Side-chain changes in a minibinder against a Physalacriaceae GATA-type domain-containing protein

How can a small protein cover exposed hydrophobic side chains while satisfying the charged and polar groups around them? That is the problem posed by this site on a GATA-type domain-containing protein from Physalacriaceae, where aromatic and aliphatic residues lie among lysines, glutamates and glutamines.

Target sequence: MTEYPSLFTDSEMQKWGLECGIGWEGLIRQICDELKGKDVAFTQIKEIFGKLRIYVGKADRETRRYLEDMEKKSGKVCEKCGRTGDLAVSNGWLFATCEECAKERGREFRWLEDVQKEQSR

Starting sequence of the 92-residue binder: GEVRVYIFMGDNVVTVIIEEGEGEASRRRMRRIMRRIVRRIRRLRDELGLEDLEIDVDRDEDEANMRVEDRDGRRRMRRALRRILRIIRRYQ

Predicted structure:
Amino acid sequence: MTEYPSLFTDSEMQKWGLECGIGWEGLIRQICDELKGKDVAFTQIKEIFGKLRIYVGKADRETRRYLEDMEKKSGKVCEKCGRTGDLAVSNGWLFATCEECAKERGREFRWLEDVQKEQSR
Amino acid sequence: GEVRVYIFMGDNVVTVIIEEGEGEASRRRMRRIMRRIVRRIRRLRDELGLEDLEIDVDRDEDEANMRVEDRDGRRRMRRALRRILRIIRRYQ
């Protein structure tokens, strides 16, 4: 955050910080590097339904498309450790995980793609 | 259809993913379905006095997601979750 002062000027963003697992900090840094120098500020950064969700104030269309792409990519990055992963479901909840972190939880899980295939006709 | 609905059940939660197909019509239908489901679930919550039934919604271009969670684990809430499941399954 201190490396990107223009991106983190919003008071709610400063108050709550990153509302997601540390495994996504590398991805968030990549996003910050891409947006550095643009007239953009984050208002909230959090996890929802297993993916990164990034809210900004004013932003042009190119920036919003970039953020949407990175939000989608976050589902392939383990939220806990940052290694390559995928979306999984456990007890009705979605989360992005690598296989090792999923097994370390000690709870049953299913890969989202597998469950979706089973529900498809 | 052009809209796909997926349901994920837990002990005290129902999570729904609505994926649109391609095109603006699919996207509009996805939004309409989500609004109808949320409205019906909210009415059910009010009707049964279930203040602890939380509804979280999120949407992007390609999908809409909803989670209904019973934080309290009450017997009435479990019955409500089964009714919520029936509402959602109509769109599956």
């Amino acid at each position: 955050m201190t490396e990107y002062p223009s991106l983190f000027t919003d008071s709610e963003m400063q108050k709550w910080g990153l509302e997601c697992g540390i495994g996504w900090e590398g991805l968030i840094r990549q996003i910050c590097d891409e947006l550095k120098g643009k007239d953009v500020a984050f208002t909230q950064i959090k996890e929802i339904f297993g993916k990164l969700r990034i809210y900004v104030g004013k932003a042009d269309r190119e920036t919003r498309r970039y953020l949407e792409d990175m939000e989608k990519k976050s589902g392939k990055v383990c939220e806990k450790c940052g290694r390559t992963g995928d979306l999984a479901v456990s007890n009705g909840w979605l989360f992005a995980t690598c296989e090792e972190c999923a097994k370390e939880r000690g709870r049953e899980f299913r890969w989202l793609e597998d469950v979706q295939k089973e529900q498809s006709r | 259809g052009e809209v796909r609905v997926y349901i994920f059940m837990g002990d005290n939660v129902v999570t729904v993913i609505i994926e649109e197909g391609e095109g603006e019509a699919s996207r509009r239908r996805m939004r309409r379905i989500m609004r109808r489901i949320v409205r019906r679930i909210r009415r059910l919550r009010d009707e049964l006095g279930l203040e602890d039934l939380e509804i979280d919604v999120d949407r992007d271009e390609d999908e809409a997601n909803m989670r209904v969670e019973d934080r309290d684990g009450r017997r009435r809430m479990r019955r409500a979750l089964r009714r919520i499941l029936r509402i959602i399954r109509r769109y599956q």

All structures and binding effects described here are computed predictions, and none has been measured. Each variant alters the binder and is compared with the parent, meaning the best design so far.

Variant 1. Q: Tyr6, in the binder's first strand, rests against Gln116 and Gln119 on a target helix. What does Tyr6→Arg do?
A: The change is predicted to be severely damaging and is dropped. No reliable binding arrangement emerges. A flat ring probably suits the two glutamines better than a flexible, charged chain does.

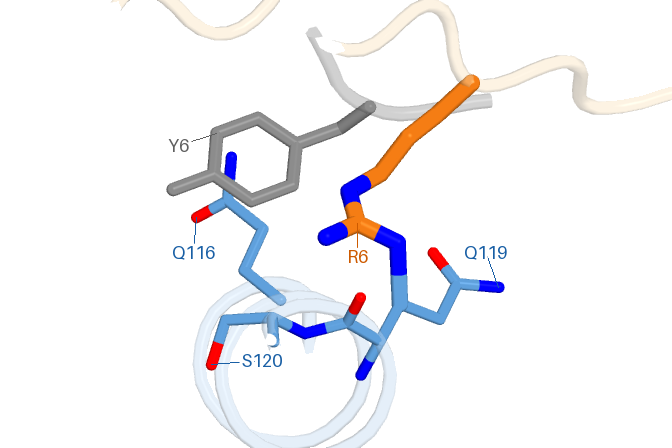
Tyr6→Arg beside target Gln116, Gln119 and Ser120, with the old side chain gray, the new one orange and target residues blue. Dashes in these pictures mark polar contacts in a single prediction; a bond that most other predictions lack is treated as absent in the text.

Variant 2. Q: Asp60, in a binder loop, only grazes target Arg53. How does Asp60→Val fare?
A: It is predicted to destabilize the complex greatly, so the parent stays. The binder can no longer be placed with confidence. A branched, nonpolar side chain may be a poor match for this loop and its charged surroundings.

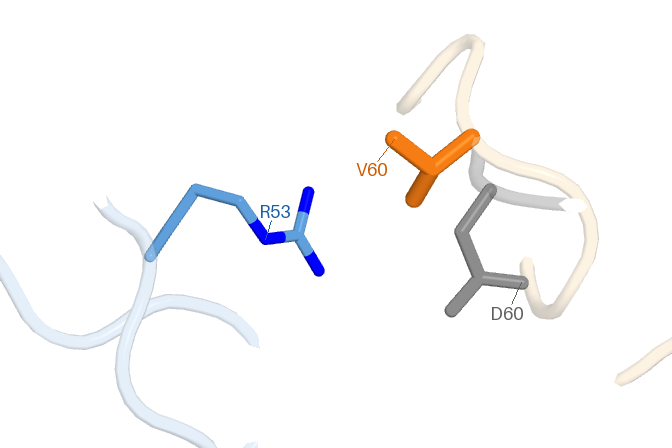
Asp60→Val near target Arg53.

Variant 3. Q: Phe8, in the binder's first strand, lies against target Val89, Leu112 and Val115. What follows from Phe8→Ser?
A: The modelled interface deteriorates sharply, and Phe8 is kept. The variant's position on the target is uncertain, but small, polar serine would presumably leave uncovered the hydrophobic patch that the ring buries.

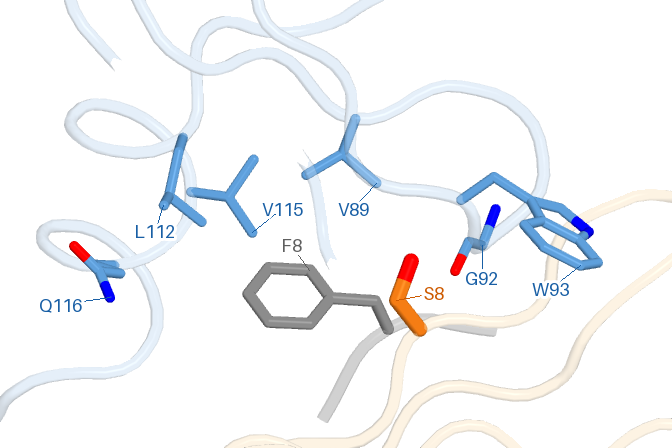
Phe8→Ser laid onto the parent's pose, with target residues including Val89, Leu112 and Val115.

Variant 4. Q: The binder's loop residue Asp11 makes a backbone hydrogen bond to target Asn91. What is the effect of Asp11→Glu?
A: This change is predicted to be neutral and is not carried forward. Glutamate makes the same bond, as is reasonable for a contact that uses the backbone and depends little on side-chain length.

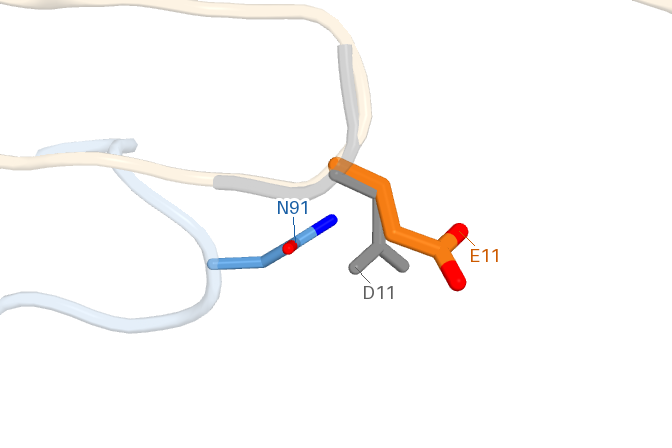
Asp11→Glu beside target Asn91.

Variant 5. Q: In the same binder loop, Gly10 brushes target Asn91 and Gly92. What happens with Gly10→His?
A: Histidine is predicted to be highly deleterious and is discarded. No dependable model of the bound state results. Glycine needs little room and permits unusual backbone angles, and either property could matter where these two loops meet.

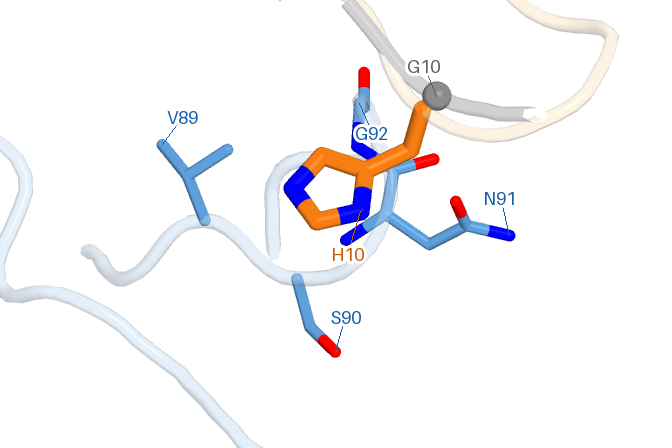
Gly10→His laid onto the parent's pose, with target Val89, Ser90, Asn91 and Gly92.

Variant 6. Q: Met66, in the binder's fourth strand, has marginal contact with target Phe49. What does Met66→Trp bring?
A: The modelled interface deteriorates, and the parent stands. Tryptophan also scarcely reaches Phe49. Elsewhere, binder Asp56 gains target Phe49 and Arg53, but binder Asp58 loses target Ile48 and Phe49, and binder Ile7 loses its backbone bond to target Gln119. The added bulk may shift how the sheet sits.

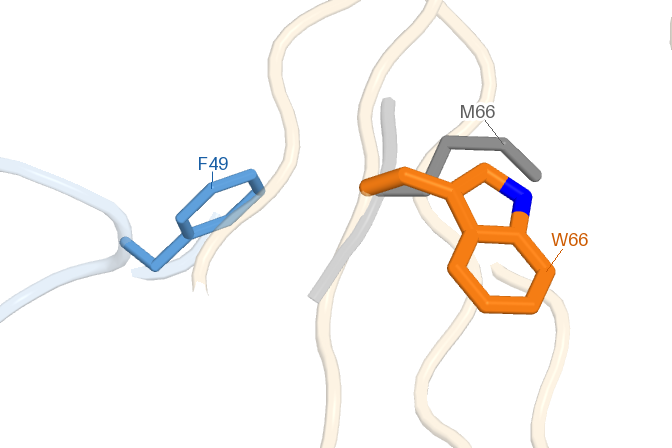
Met66→Trp near target Phe49.

Variant 7. Q: Ile17, in the binder's second strand, sits against target Leu94 and Leu112. How does Ile17→Met fare?
A: It is predicted to be advantageous, and this variant becomes the parent. Methionine touches the same leucines, while binder Phe8 gains target Gly92 and Leu94 and binder Val13 loses target Trp93. A flexible, unbranched chain may let the hydrophobic cluster settle more closely.

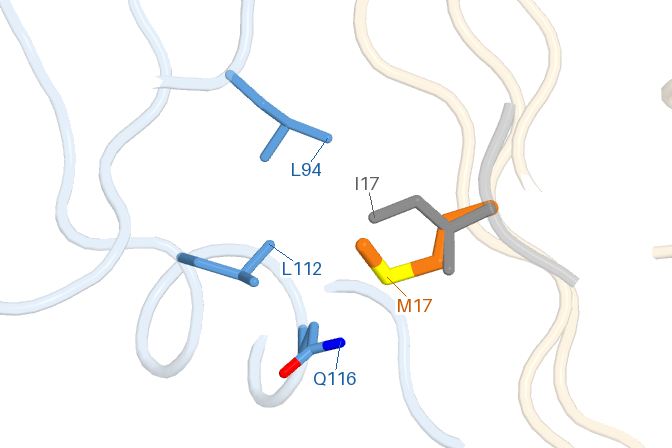
Ile17→Met with target Leu94, Leu112 and Gln116.

Variant 8. Q: In this parent, the binder's loop residue Asp60 lightly touches target Arg53 and Lys72. What follows from Asp60→Arg?
A: The change is predicted to stabilize the complex and joins Met17 in the parent. On the target, the new arginine hydrogen-bonds to the backbones of Ile48 and Leu52, lies along Lys51 and forms a salt bridge with Glu71. Binder Arg59 also gains a backbone bond to target Arg53. Long reach and multiple hydrogen-bond donors apparently outweigh the like charge of nearby Arg53.

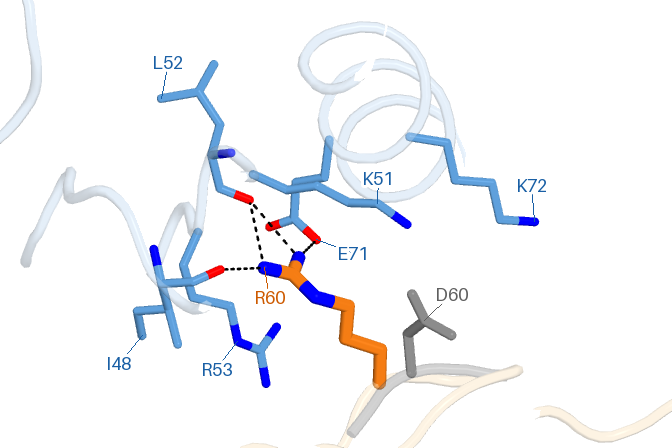
Asp60→Arg among target Ile48, Lys51, Leu52, Arg53, Glu71 and Lys72.

Variant 9. Q: Asp56, in the binder's third strand, just reaches target Phe49. What does Asp56→Glu do?
A: It is predicted to be tolerated, without a clear gain, so Asp56 stays. The longer side chain meets target Ile48, a contact that is perhaps too peripheral to count for much.

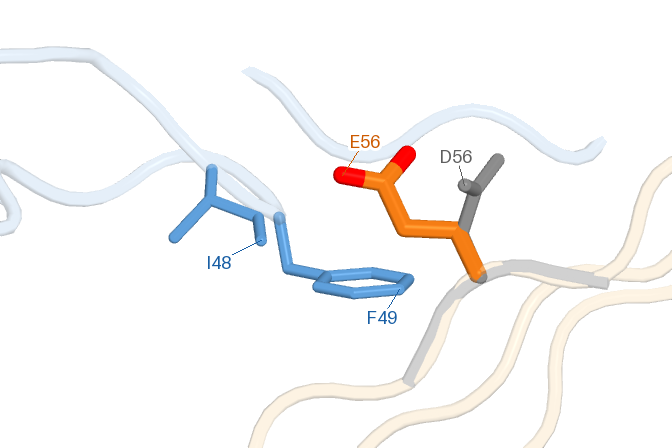
Asp56→Glu beside target Ile48 and Phe49.

Variant 10. Q: Arg29, in the binder's first helix, has no consistent contact with the target. What is the effect of Arg29→Glu?
A: The charge reversal is predicted to be neutral and is not adopted. Glutamate likewise finds no steady target partner, which probably explains the result. Elsewhere, binder Tyr6 gains a hydrogen bond to target Ser120, and binder Arg60 comes near the like charge of target Lys51.

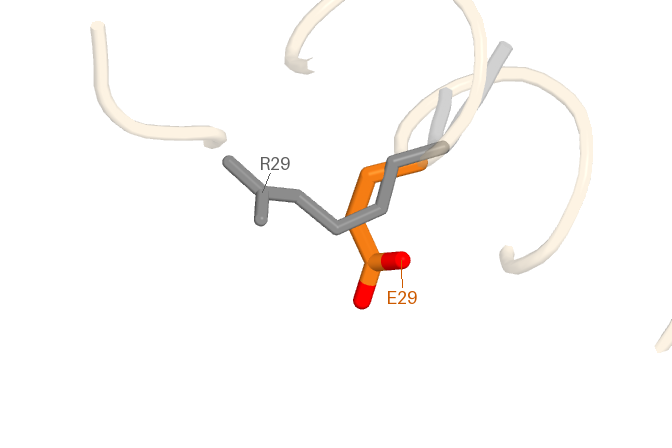
Arg29→Glu, with no target residue close enough to draw.

Variant 11. Q: Val13, in the binder's second strand, rests on target Gly92. What happens with Val13→Trp?
A: The modelled interface deteriorates greatly, and valine is retained. Tryptophan spreads over target Asn91, Gly92 and Trp93, but binder Asp58 loses its packing against target Ile48, Phe49 and Arg53, which binder Asp56 now contacts. The large ring may push the sheet out of position, making its local gains costly.

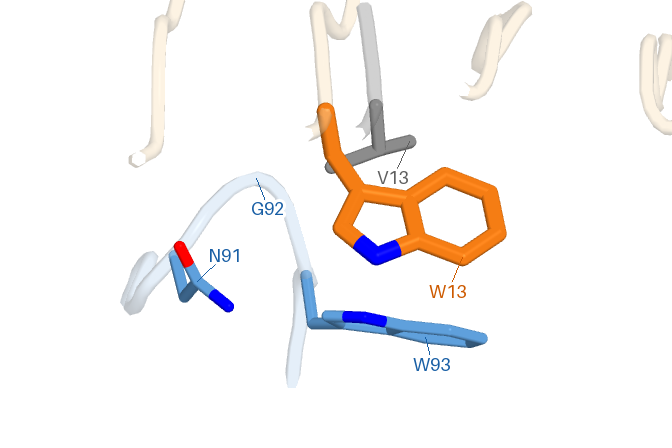
Val13→Trp with target Asn91, Gly92 and Trp93.

Variant 12. Q: Gln92, the binder's last residue, hydrogen-bonds to target Gln119. How does Gln92→Ile fare?
A: Isoleucine is predicted to be deleterious and is set aside. It makes no lasting target contact, most likely because a hydrocarbon side chain cannot replace the amide's hydrogen bond.

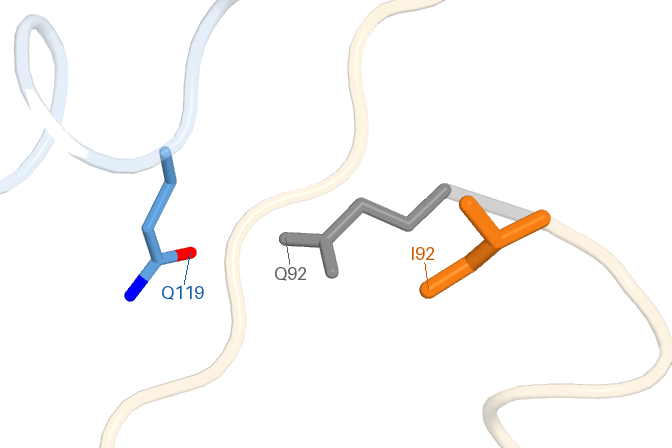
Gln92→Ile near target Gln119.

Variant 13. Q: In the current parent, Tyr6 of the first strand leans on target Gln116. What follows from Tyr6→Phe?
A: The change is predicted to be tolerated but offers no clear advantage, so tyrosine remains. Phenylalanine lies against target Gln116 and Gln119. Taken with the arginine variant, this suggests that the ring matters and the hydroxyl is dispensable.

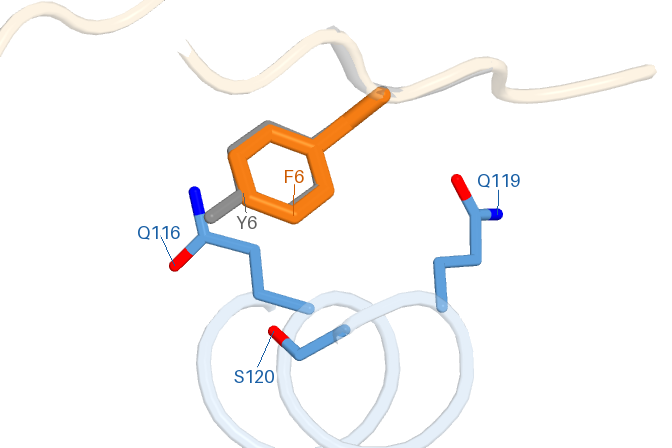
Tyr6→Phe beside target Gln116, Gln119 and Ser120.

Variant 14. Q: Glu69, in the binder's fourth strand, skims target Trp93 in this parent. What does Glu69→Asp do?
A: It is predicted to destabilize the complex severely and is dropped. Aspartate has no persistent target contact. Binder Met17 trades target Leu94 for Gln116, and hydrogen bonds from binder Glu19 and Arg59 to the target disappear. The binder may shift as a whole, but the faint original contact does not explain so large an effect.

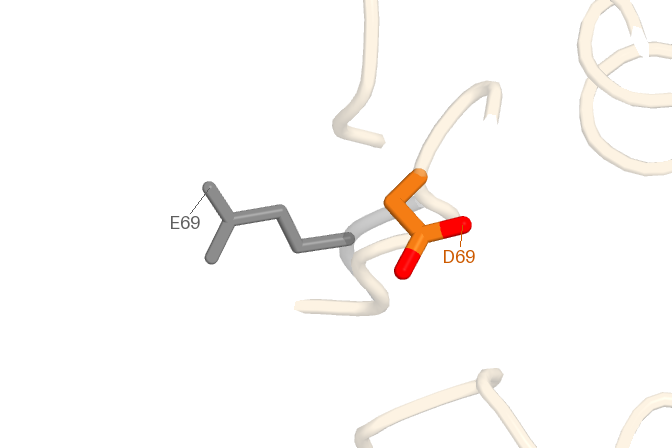
Glu69→Asp with the parent laid onto the new pose and no target residue close enough to draw.

Variant 15. Q: Arg67, also in the binder's fourth strand, lies against target Phe49 and Trp93. What comes of Arg67→Ile?
A: This change is predicted to be damaging, leaving the parent in place. Isoleucine touches both rings, and binder Val13 regains target Trp93, so the contacts alone do not account for the outcome. Arginine may offer a cation–π attraction that isoleucine cannot.

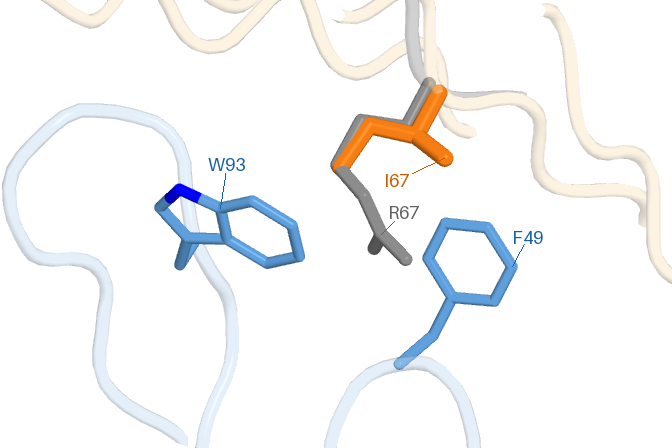
Arg67→Ile with target Phe49 and Trp93.

Variant 16. Q: The binder's loop residue Gly10 still brushes target Asn91 and Gly92. What is the effect of Gly10→Thr?
A: The modelled interface deteriorates drastically, and glycine stays. Threonine presses against target Asn91, while backbone hydrogen bonds from binder Met9 to target Gly92 and from binder Asp11 to target Asn91 are lost. Binder Phe8 also leaves Gly92. As with histidine, a side chain here probably prevents the loops from fitting closely.

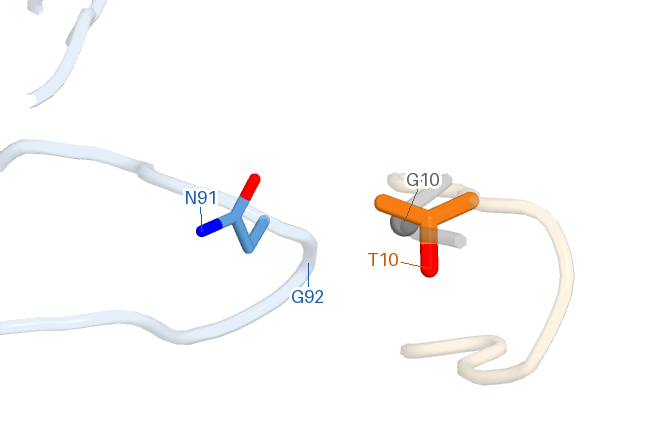
Gly10→Thr beside target Asn91 and Gly92.

The best design overall is variant 8, which carries Ile17→Met/Asp60→Arg. Together these changes are predicted to be strongly beneficial relative to the start, and the interface is modelled with confidence.

Final sequence: GEVRVYIFMGDNVVTVMIEEGEGEASRRRMRRIMRRIVRRIRRLRDELGLEDLEIDVDRREDEANMRVEDRDGRRRMRRALRRILRIIRRYQ

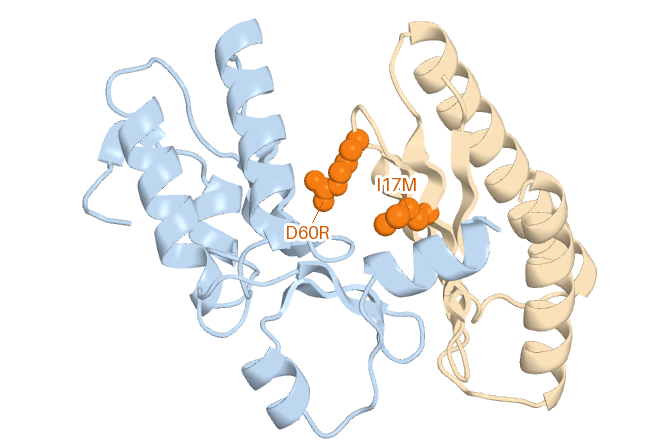
The final complex, with the target pale blue, the binder pale orange and the side chains from Ile17→Met/Asp60→Arg as orange spheres.

For this target, the predictions favor a binder sheet that covers the hydrophobic patch of target Val89, Leu94, Leu112 and Val115 with an aromatic ring at position 8 and a flexible methionine at 17. Along the target's Gln116 and Gln119, they favor a ring at binder position 6 and a hydrogen-bonding side chain at 92. Arginine suits binder position 60, where it reaches the target's backbone and Glu71, and position 67, against target Phe49 and Trp93. Binder Asp58, never itself varied, pairs with target Arg53.

Beside the target's Asn91–Gly92 loop, the predictions favor keeping binder Gly10 and a compact residue at 13, leaving room for backbone hydrogen bonds. They disfavor tryptophan at binder positions 13 and 66, valine at 60, loss of the rings at 6 and 8, and shortening of Glu69, while the changes tried at 11, 29 and 56 make little difference.